Engineer: The target is small ribosomal subunit protein eS24 from the TACK group: MQVKIESTKDNPLLKRKEVEFTIIQGPKDKTPQRLEVKKALAIEMQVSDDVVMVKRLQTKTGTNIAKGIANVYQSVAQAKIVEPEYICKRNSTPEKAKEEATA

The starting minibinder is: GRWERDFVRLVERNLAFVRRLGGRYAEERQIVEDILRIMRGGSERERRYNMDDLEEFMEIFLDRLLRRGRRDALRMLREFRRAMRRIMAQ

Co-folded model of the target and the binder:
């Protein structure tokens, strides 16, 4: 899995970096999982994966390329203050995300 | 301008609400206070940009409070949405 950071925008008010990225998969790797992307972004940006929140991940049909948007926070505490709860849940465990999204 | 004054009043009202929630929400209060600081000293681009961040943050925060059983957050969220629509129509 190759990660390319397309752009980074600092948001000092919300204490996060707003990141646009591209994922290029190898021939054996099909659809990247959100948690795998989260870890790959963390490595690329040299931060803990706990502060990386993948907001959007869209695979281009018929390709090994995915594009997305993520927020990288200064701390986990900051992420939980600012990031929508359904995004936090999608970046941790998926089984509870549906109940929170309907609230 | 008129939208800046209306927005500052909205932010001040929300800050008052957040302050009543107590010390466990000190970080949320700080975000709202920083919005006020930028509105009073920032450029027009920074002020406009700041309005979008407040809207995003307040929607998320008030929704979270509502889901955790704070029913007073429902009225605040409704009033916030109404005020933001009015401000953005200017």
């Amino acid at each position: 899995m190759q990660v390319k950071i397309e752009s980074t925008k600092d948001n000092p008010l919300l204490k996060r970096k707003e990141v646009e990225f591209t994922i290029i998969q190898g021939p054996k790797d099909k659809t990247p999982q959100r948690l795998e992307v989260k870890k790959a972004l963390a490595i690329e940006m040299q931060v803990s994966d706990d502060v990386v929140m993948v907001k959007r991940l869209q695979t281009k049909t018929g390709t090994n390329i995915a594009k997305g948007i993520a927020n990288v926070y200064q701390s986990v505490a900051q992420a939980k203050i600012v990031e929508p709860e359904y995004i936090c849940k999608r970046n941790s465990t998926p089984e509870k995300a549906k109940e929170e999204a309907t609230a | 301008g008129r939208w800046e004054r209306d927005f500052v009043r909205l932010v001040e009202r929300n800050l008052a609400f957040v302050r009543r929630l107590g010390g466990r929400y000190a970080e949320e209060r700080q975000i709202v206070e920083d919005i006020l600081r930028i509105m009073r000293g920032g450029s027009e681009r920074e002020r406009r940009y700041n309005m979008d961040d407040l809207e995003e943050f307040m929607e998320i925060f008030l929704d979270r409070l509502l889901r955790r059983g704070r029913r007073d957050a429902l009225r605040m969220l409704r009033e916030f949405r109404r005020a933001m629509r009015r401000i953005m129509a200017q």

Analyst: None of these binders has been made or tested, so every structure and binding effect here is a prediction.

Engineer: The first mutant carries I38L and D53A. Binder I38, in helix 2, has no steady contact, while D53, in helix 3, rests against target L13 and L14. How does it bind compared with the start?

Analyst: It is predicted to bind more tightly and becomes the incumbent, the design that further substitutions build on. Binder L38, I31 and L54 now reach target L13, and A53 keeps target L14. Removing a charge from beside these leucines plausibly helps, though neither substitution is isolated.

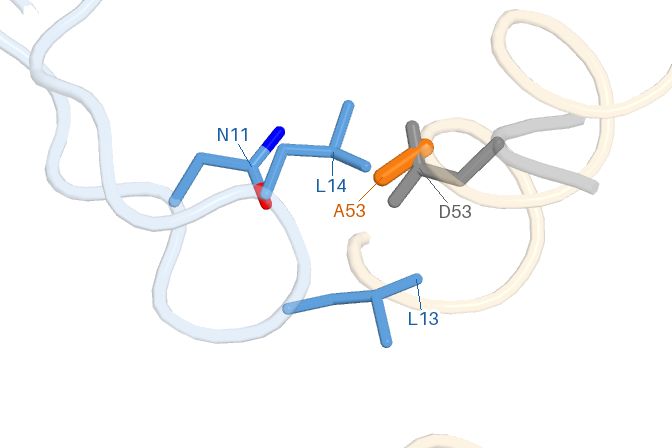
D53A beside target N11, L13 and L14, with the old side chain gray, the new one orange and target residues blue. Only one of the repeated predictions is pictured each time, with dashes for its possible hydrogen bonds; the text follows the consensus of the predictions, so the two can differ.

Engineer: In which direction do E12R, E27A and E28P push binding? Binder E12, in helix 1, has no stable partner, while E27 and E28, in helix 2, lie against target I81.

Analyst: Sharply downward in the prediction, so the incumbent stays. No reliable bound arrangement emerges. Proline lacks the backbone hydrogen that a helix needs, which makes E28P the likeliest suspect.

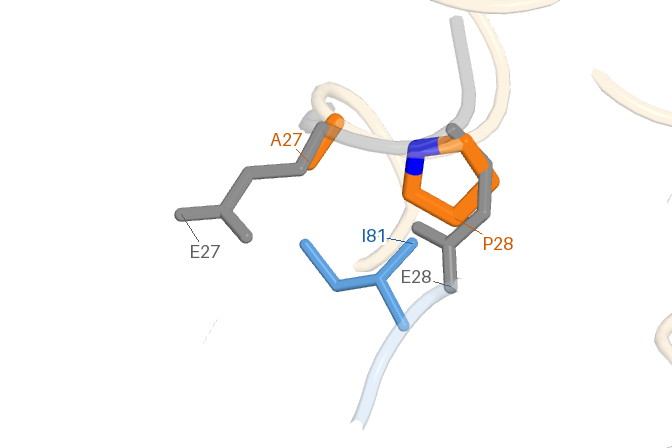
E27A and E28P beside target I81.

Engineer: How would I31M, L38H and N50G change the interaction? Binder I31 and L38 meet target L13 from helix 2, and N50, in helix 3, grazes target P12 and L13.

Analyst: They are expected to strengthen it, and all are carried forward. Binder M31 reaches target L14 and V82, H38 stays on target L13, and G50 only brushes it. Binder F57 trades target L14 for I81. Rearranged nonpolar packing may account for the gain.

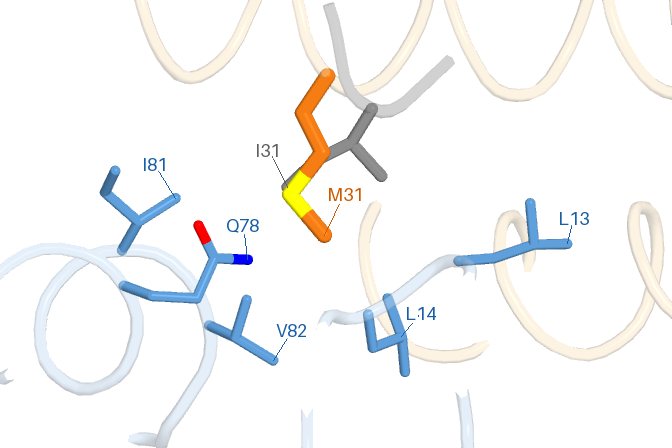
I31M among target L13, L14, Q78, I81 and V82.

Engineer: Do E28V and I60K hurt or help? Binder E28 touches target I81, and I60, in helix 3, sits on target P84.

Analyst: They are predicted to hurt badly and are dropped. The complex is too uncertain to read contacts from. Lysine may be a poor partner for the nonpolar proline ring, and valine may weaken helix 2.

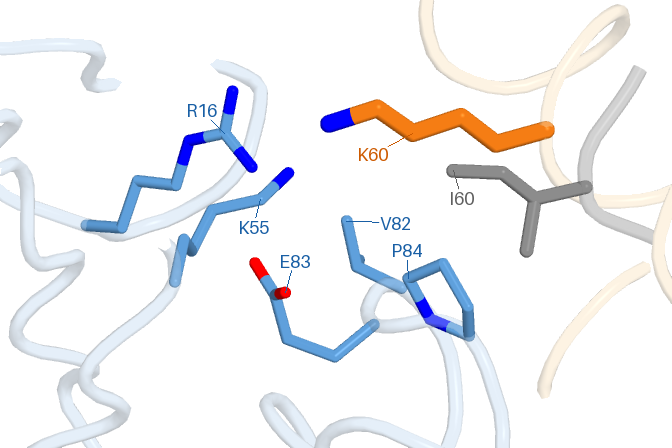
I60K with target R16, K55, V82, E83 and P84.

Engineer: How do you rate I60V alone, at that same contact with target P84?

Analyst: Neutral, most likely, by the prediction, so the incumbent keeps I60. Valine still covers target P84, which suggests that isoleucine's extra carbon is dispensable. Binder R64 gains packing against target I81, while binder R68 loses a salt bridge to target E85.

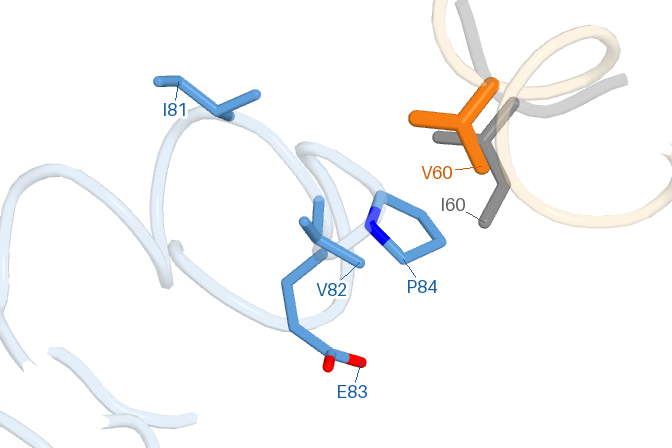
I60V beside target I81, V82, E83 and P84.

Engineer: Take I60V together with G50N and L54Y, all in helix 3. Binder I60 meets target P84, G50 skims target L13, and L54 has no lasting contact. How does this mutant compare?

Analyst: Its modelled binding is tighter, making it the incumbent. Binder N50 and Y54 lightly touch target L13, V60 holds target P84, and Y49 gains a hydrogen bond to target E18. Since I60V alone looks neutral, the benefit probably involves position 50 or 54, though such faint contacts explain little.

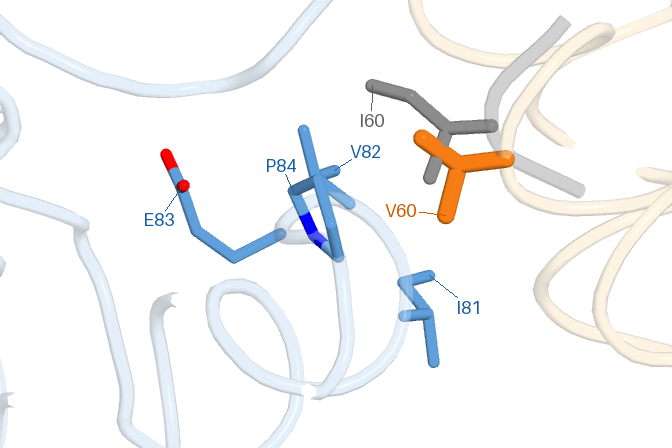
I60V with the target stretch from I81 to P84.

Engineer: Binder M31 now lies against target L13, L14 and I81. Which way does M31I push binding?

Analyst: Upward, as computed, and isoleucine is kept. It touches only target L13, and binder A53 loses its contact with that leucine, so the contacts don't explain the gain. Perhaps a less flexible side chain costs less to hold in place.

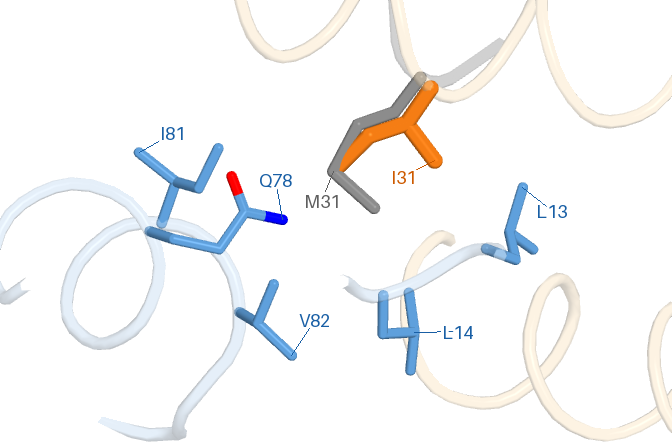
M31I among target L13, L14, Q78, I81 and V82.

Engineer: What would I31E, I35W and R64W do to the interaction? Binder I31 and I35 press on target L13, while R64, in helix 3, hydrogen-bonds to the target backbone at K80, I81 and E83.

Analyst: They are predicted to weaken it greatly, with no dependable complex, and the incumbent stands. Each could contribute: glutamate puts a charge against leucine, tryptophan at 35 may crowd it, and tryptophan at 64 cannot reproduce arginine's spread of hydrogen bond donors.

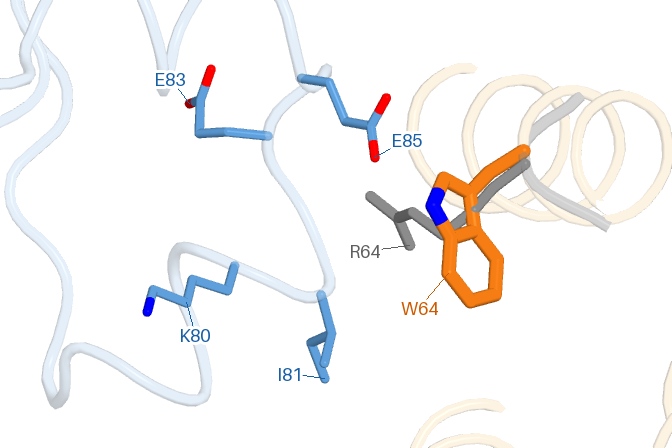
R64W laid onto the earlier design's pose, with target K80, I81, E83 and E85.

Engineer: Say whether D34T with E56F hurts or helps. Binder D34, in helix 2, just brushes target L13 and K15, and E56, in helix 3, forms a salt bridge with target R16.

Analyst: The pair hurts severely in the prediction and is set aside. The binder has no well-defined placement. Phenylalanine cannot balance the charge on target R16, a plausible cause, although D34T may share the blame.

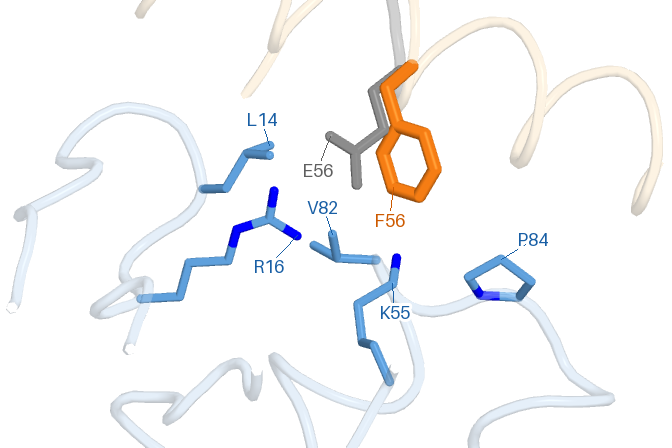
E56F with target L14, R16, K55, V82 and P84.

Engineer: Rate Y49V, R64L and R67Q, all in helix 3. Binder Y49 lies along target K9 and N11 and hydrogen-bonds to target E18. Binder R64 holds the target backbone, and R67 pairs with target E85.

Analyst: Very harmful, most likely, so nothing is kept. The prediction settles on no clear binding mode. The substitutions remove polar groups at both ends of the helix's binding face, which could leave it poorly anchored.

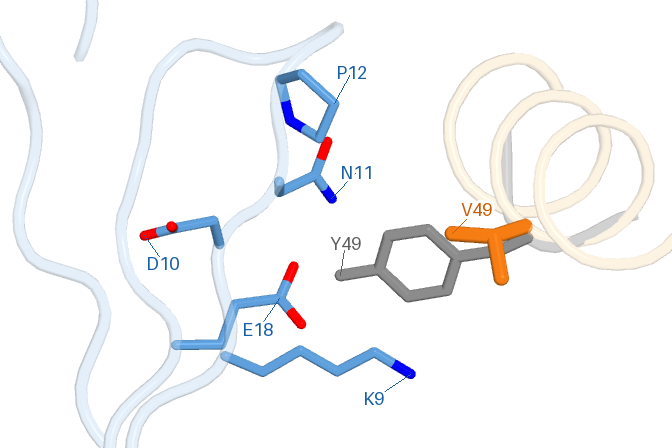
Y49V laid onto the earlier design's pose, with target K9, D10, N11, P12 and E18.

Engineer: Binder V60 rests on target P84. How does the V60Y mutant bind relative to the incumbent?

Analyst: It is expected to bind more weakly, so valine stays. Tyrosine spreads over target V82, E83 and P84, but binder R64 loses its hydrogen bond to the backbone of target E83. The ring seems to gain surface at the expense of a more useful neighboring interaction.

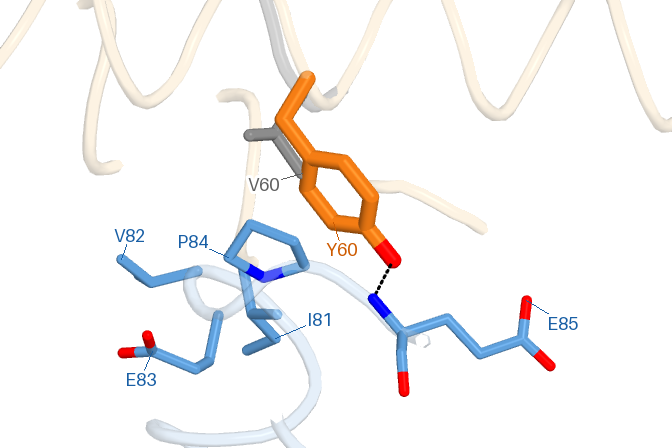
V60Y beside target I81, V82, E83, P84 and E85.

Engineer: Where do Y49L, E56D and R64E send binding? Binder Y49 contacts target K9, N11 and E18, binder E56 pairs with target R16, and binder R64 bonds to the target backbone.

Analyst: Steeply downward, by the prediction, leaving the incumbent in place. There is no trustworthy structure to inspect. Glutamate cannot donate hydrogen bonds to backbone carbonyls, leucine lacks tyrosine's hydroxyl, and aspartate keeps the charge with less reach. Any of these might matter.

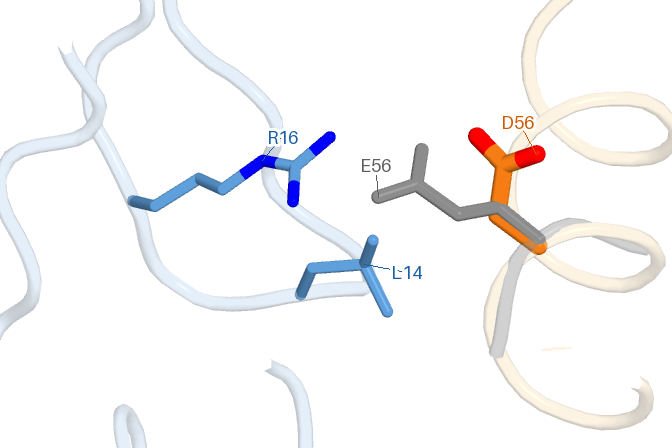
E56D laid onto the earlier design's pose, with target L14 and R16.

Engineer: How would I31T, Y49H and Y54F alter the interaction? Binder I31 sits against target L13, which Y54 only grazes, and binder Y49 spans target K9, N11 and E18.

Analyst: They would weaken it considerably, as modelled, and are not adopted. Binder T31 merely skims the nonpolar patch, and F54 has no steady contact. Binder H49 hydrogen-bonds to target K9 but loses tyrosine's packing and its bond to target E18. New contacts from binder F57 to target I81 and V82 apparently cannot compensate.

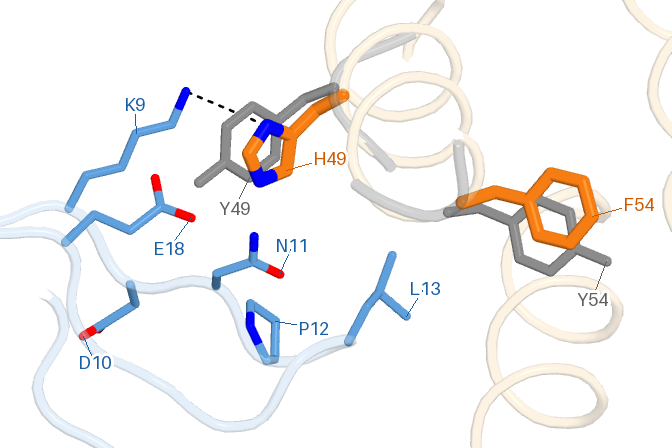
Y49H and Y54F with target K9, D10, N11, P12, L13 and E18.

Engineer: Does Y54F with E56L and R67I help or hurt? Binder Y54 lightly touches target L13, while binder E56 and R67 form salt bridges with target R16 and E85, respectively.

Analyst: It hurts predicted binding heavily, and the incumbent holds. No convincing complex forms. Replacing the charged partners with hydrocarbon probably leaves those target charges uncompensated.

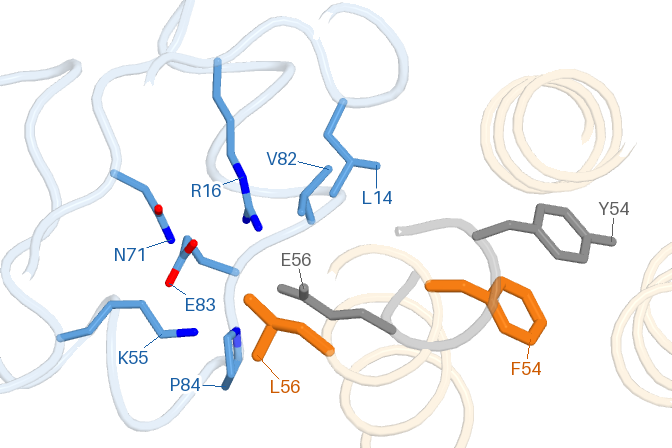
E56L and Y54F with target residues including L14, R16, V82 and P84.

Engineer: What is your rating of E27V, H38L and E56W? Binder E27 meets target I81, H38 covers target P12 and L13, and E56 pairs with target R16.

Analyst: Harmful, most likely, according to the prediction, so they are dropped. Binder V27 keeps target I81, and L38 keeps target L13. Binder W56 lies across target L14, R16, V82 and P84 without a salt bridge, and R64 loses its bond to the backbone of target K80. Broad packing may only partly repay the lost charge pair.

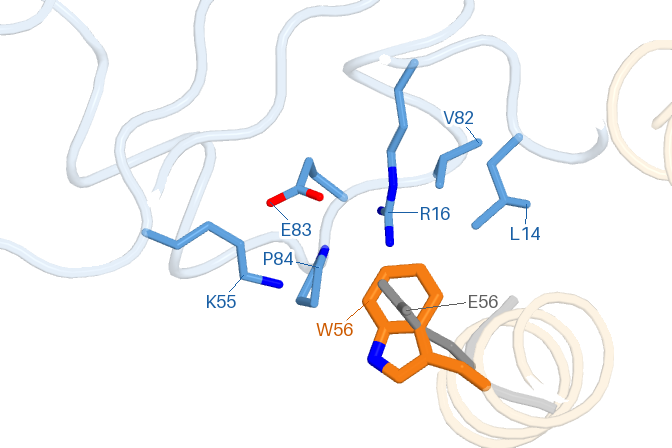
E56W among target L14, R16, K55, V82, E83 and P84.

Engineer: Describe how a mutant with I35L and E56G compares. Binder I35 contacts target L13 from helix 2, and E56 has its bridge to target R16.

Analyst: It is predicted to bind far more weakly than the incumbent, which stays. Binder L35 still reaches target L13, whereas G56 makes no lasting contact. That points toward the missing salt bridge, perhaps compounded by glycine loosening the helix, without clearing I35L.

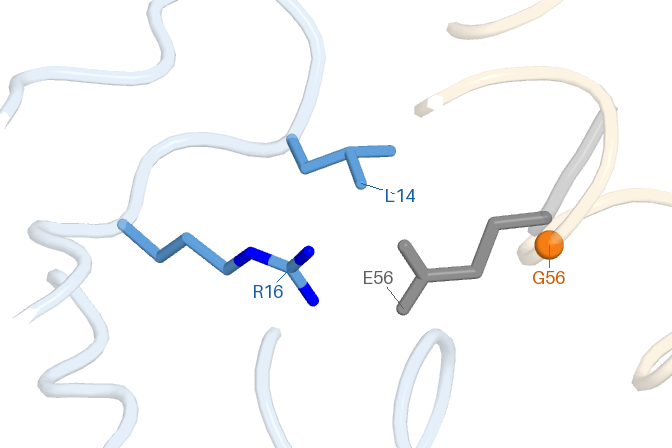
E56G beside target L14 and R16.

Engineer: In which direction do Y49I, V60L and R67N move binding? Binder Y49 engages target K9, N11 and E18, V60 sits on target P84, and R67 pairs with target E85.

Analyst: Far downward, as computed, and none is retained. Binder I49 keeps only target K9, and N67 loses the salt bridge. Binder L60 stays on target P84, but R64 lets go of the target backbone at K80 and E83. The combined loss of polar contacts is the likely cost.

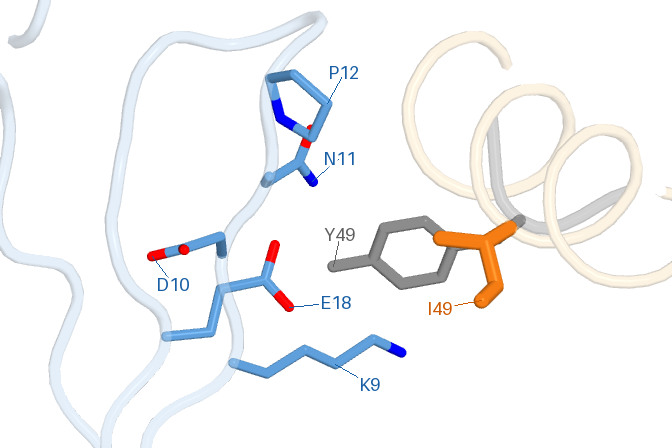
Y49I with target K9, D10, N11, P12 and E18.

Engineer: How would E27A and H38L affect the interaction? Binder E27 leans on target I81, and H38 on target P12 and L13.

Analyst: They are predicted to strengthen it, giving a new incumbent. Binder A27 still meets target I81, L38 rests on target L13, and A53 regains that leucine. Nonpolar side chains plausibly suit these nonpolar partners. Both substitutions also appear in earlier weaker mutants, suggesting that their companions cause those losses.

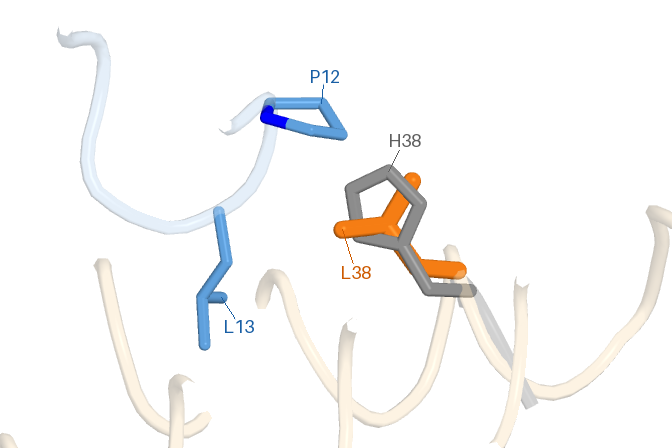
H38L beside target P12 and L13.

Engineer: Do Y49H, E56Y and V60I hurt or help? Binder Y49 lies on target K9 and N11 and now hydrogen-bonds to target N11 and E18. Binder E56 pairs with target R16, and V60 touches target P84.

Analyst: They are expected to hurt greatly, so the incumbent remains. Binder H49 retains only target K9, and Y56 exchanges the salt bridge for contact with target L14 and a hydrogen bond to target K55. Binder I60 keeps target P84, D34 gains a bridge to target K15, and R64 loses its bond to target K80. Since isoleucine and valine look interchangeable at 60 earlier, positions 49 and 56 are the likelier causes.

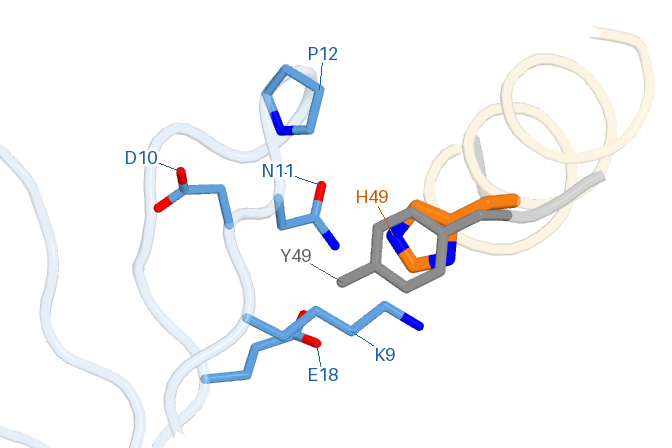
Y49H with target K9, D10, N11, P12 and E18.

Engineer: Which design comes out best overall?

Analyst: The incumbent, which differs from the start by E27A, I38L, D53A, L54Y and I60V. Its interface is confidently modelled, and it is predicted to bind far better than the start.

Its sequence is: GRWERDFVRLVERNLAFVRRLGGRYAAERQIVEDILRLMRGGSERERRYNMDAYEEFMEVFLDRLLRRGRRDALRMLREFRRAMRRIMAQ

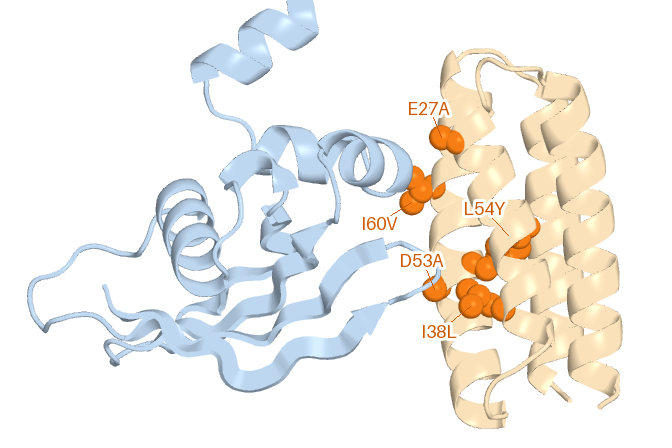
The whole final complex, with the target pale blue, the binder pale orange and side chains that differ from the start as orange spheres.

Engineer: What does this target want from a binder?

Analyst: The predictions favor a nonpolar cradle for the target loop bearing L13 and L14, built from binder I31, I35, L38, a small A53 and the ring of Y54. Binder A27 and E28 lie against target I81, and valine or isoleucine at binder position 60 suits target P84.

Around that packing, they favor specific polar anchors: binder Y49 for its ring and hydroxyl at target K9, N11 and E18, binder E56 opposite target R16, and binder R64 donating hydrogen bonds to the target backbone at K80, I81 and E83. Every mutant replacing one of these, or binder R67, is predicted to bind worse, although each also carries other substitutions.

They argue against trading those anchors for more hydrophobic surface, and against tyrosine at 60. Less certainly, they disfavor proline within helix 2 and charged side chains at binder positions 31, 53 and 60.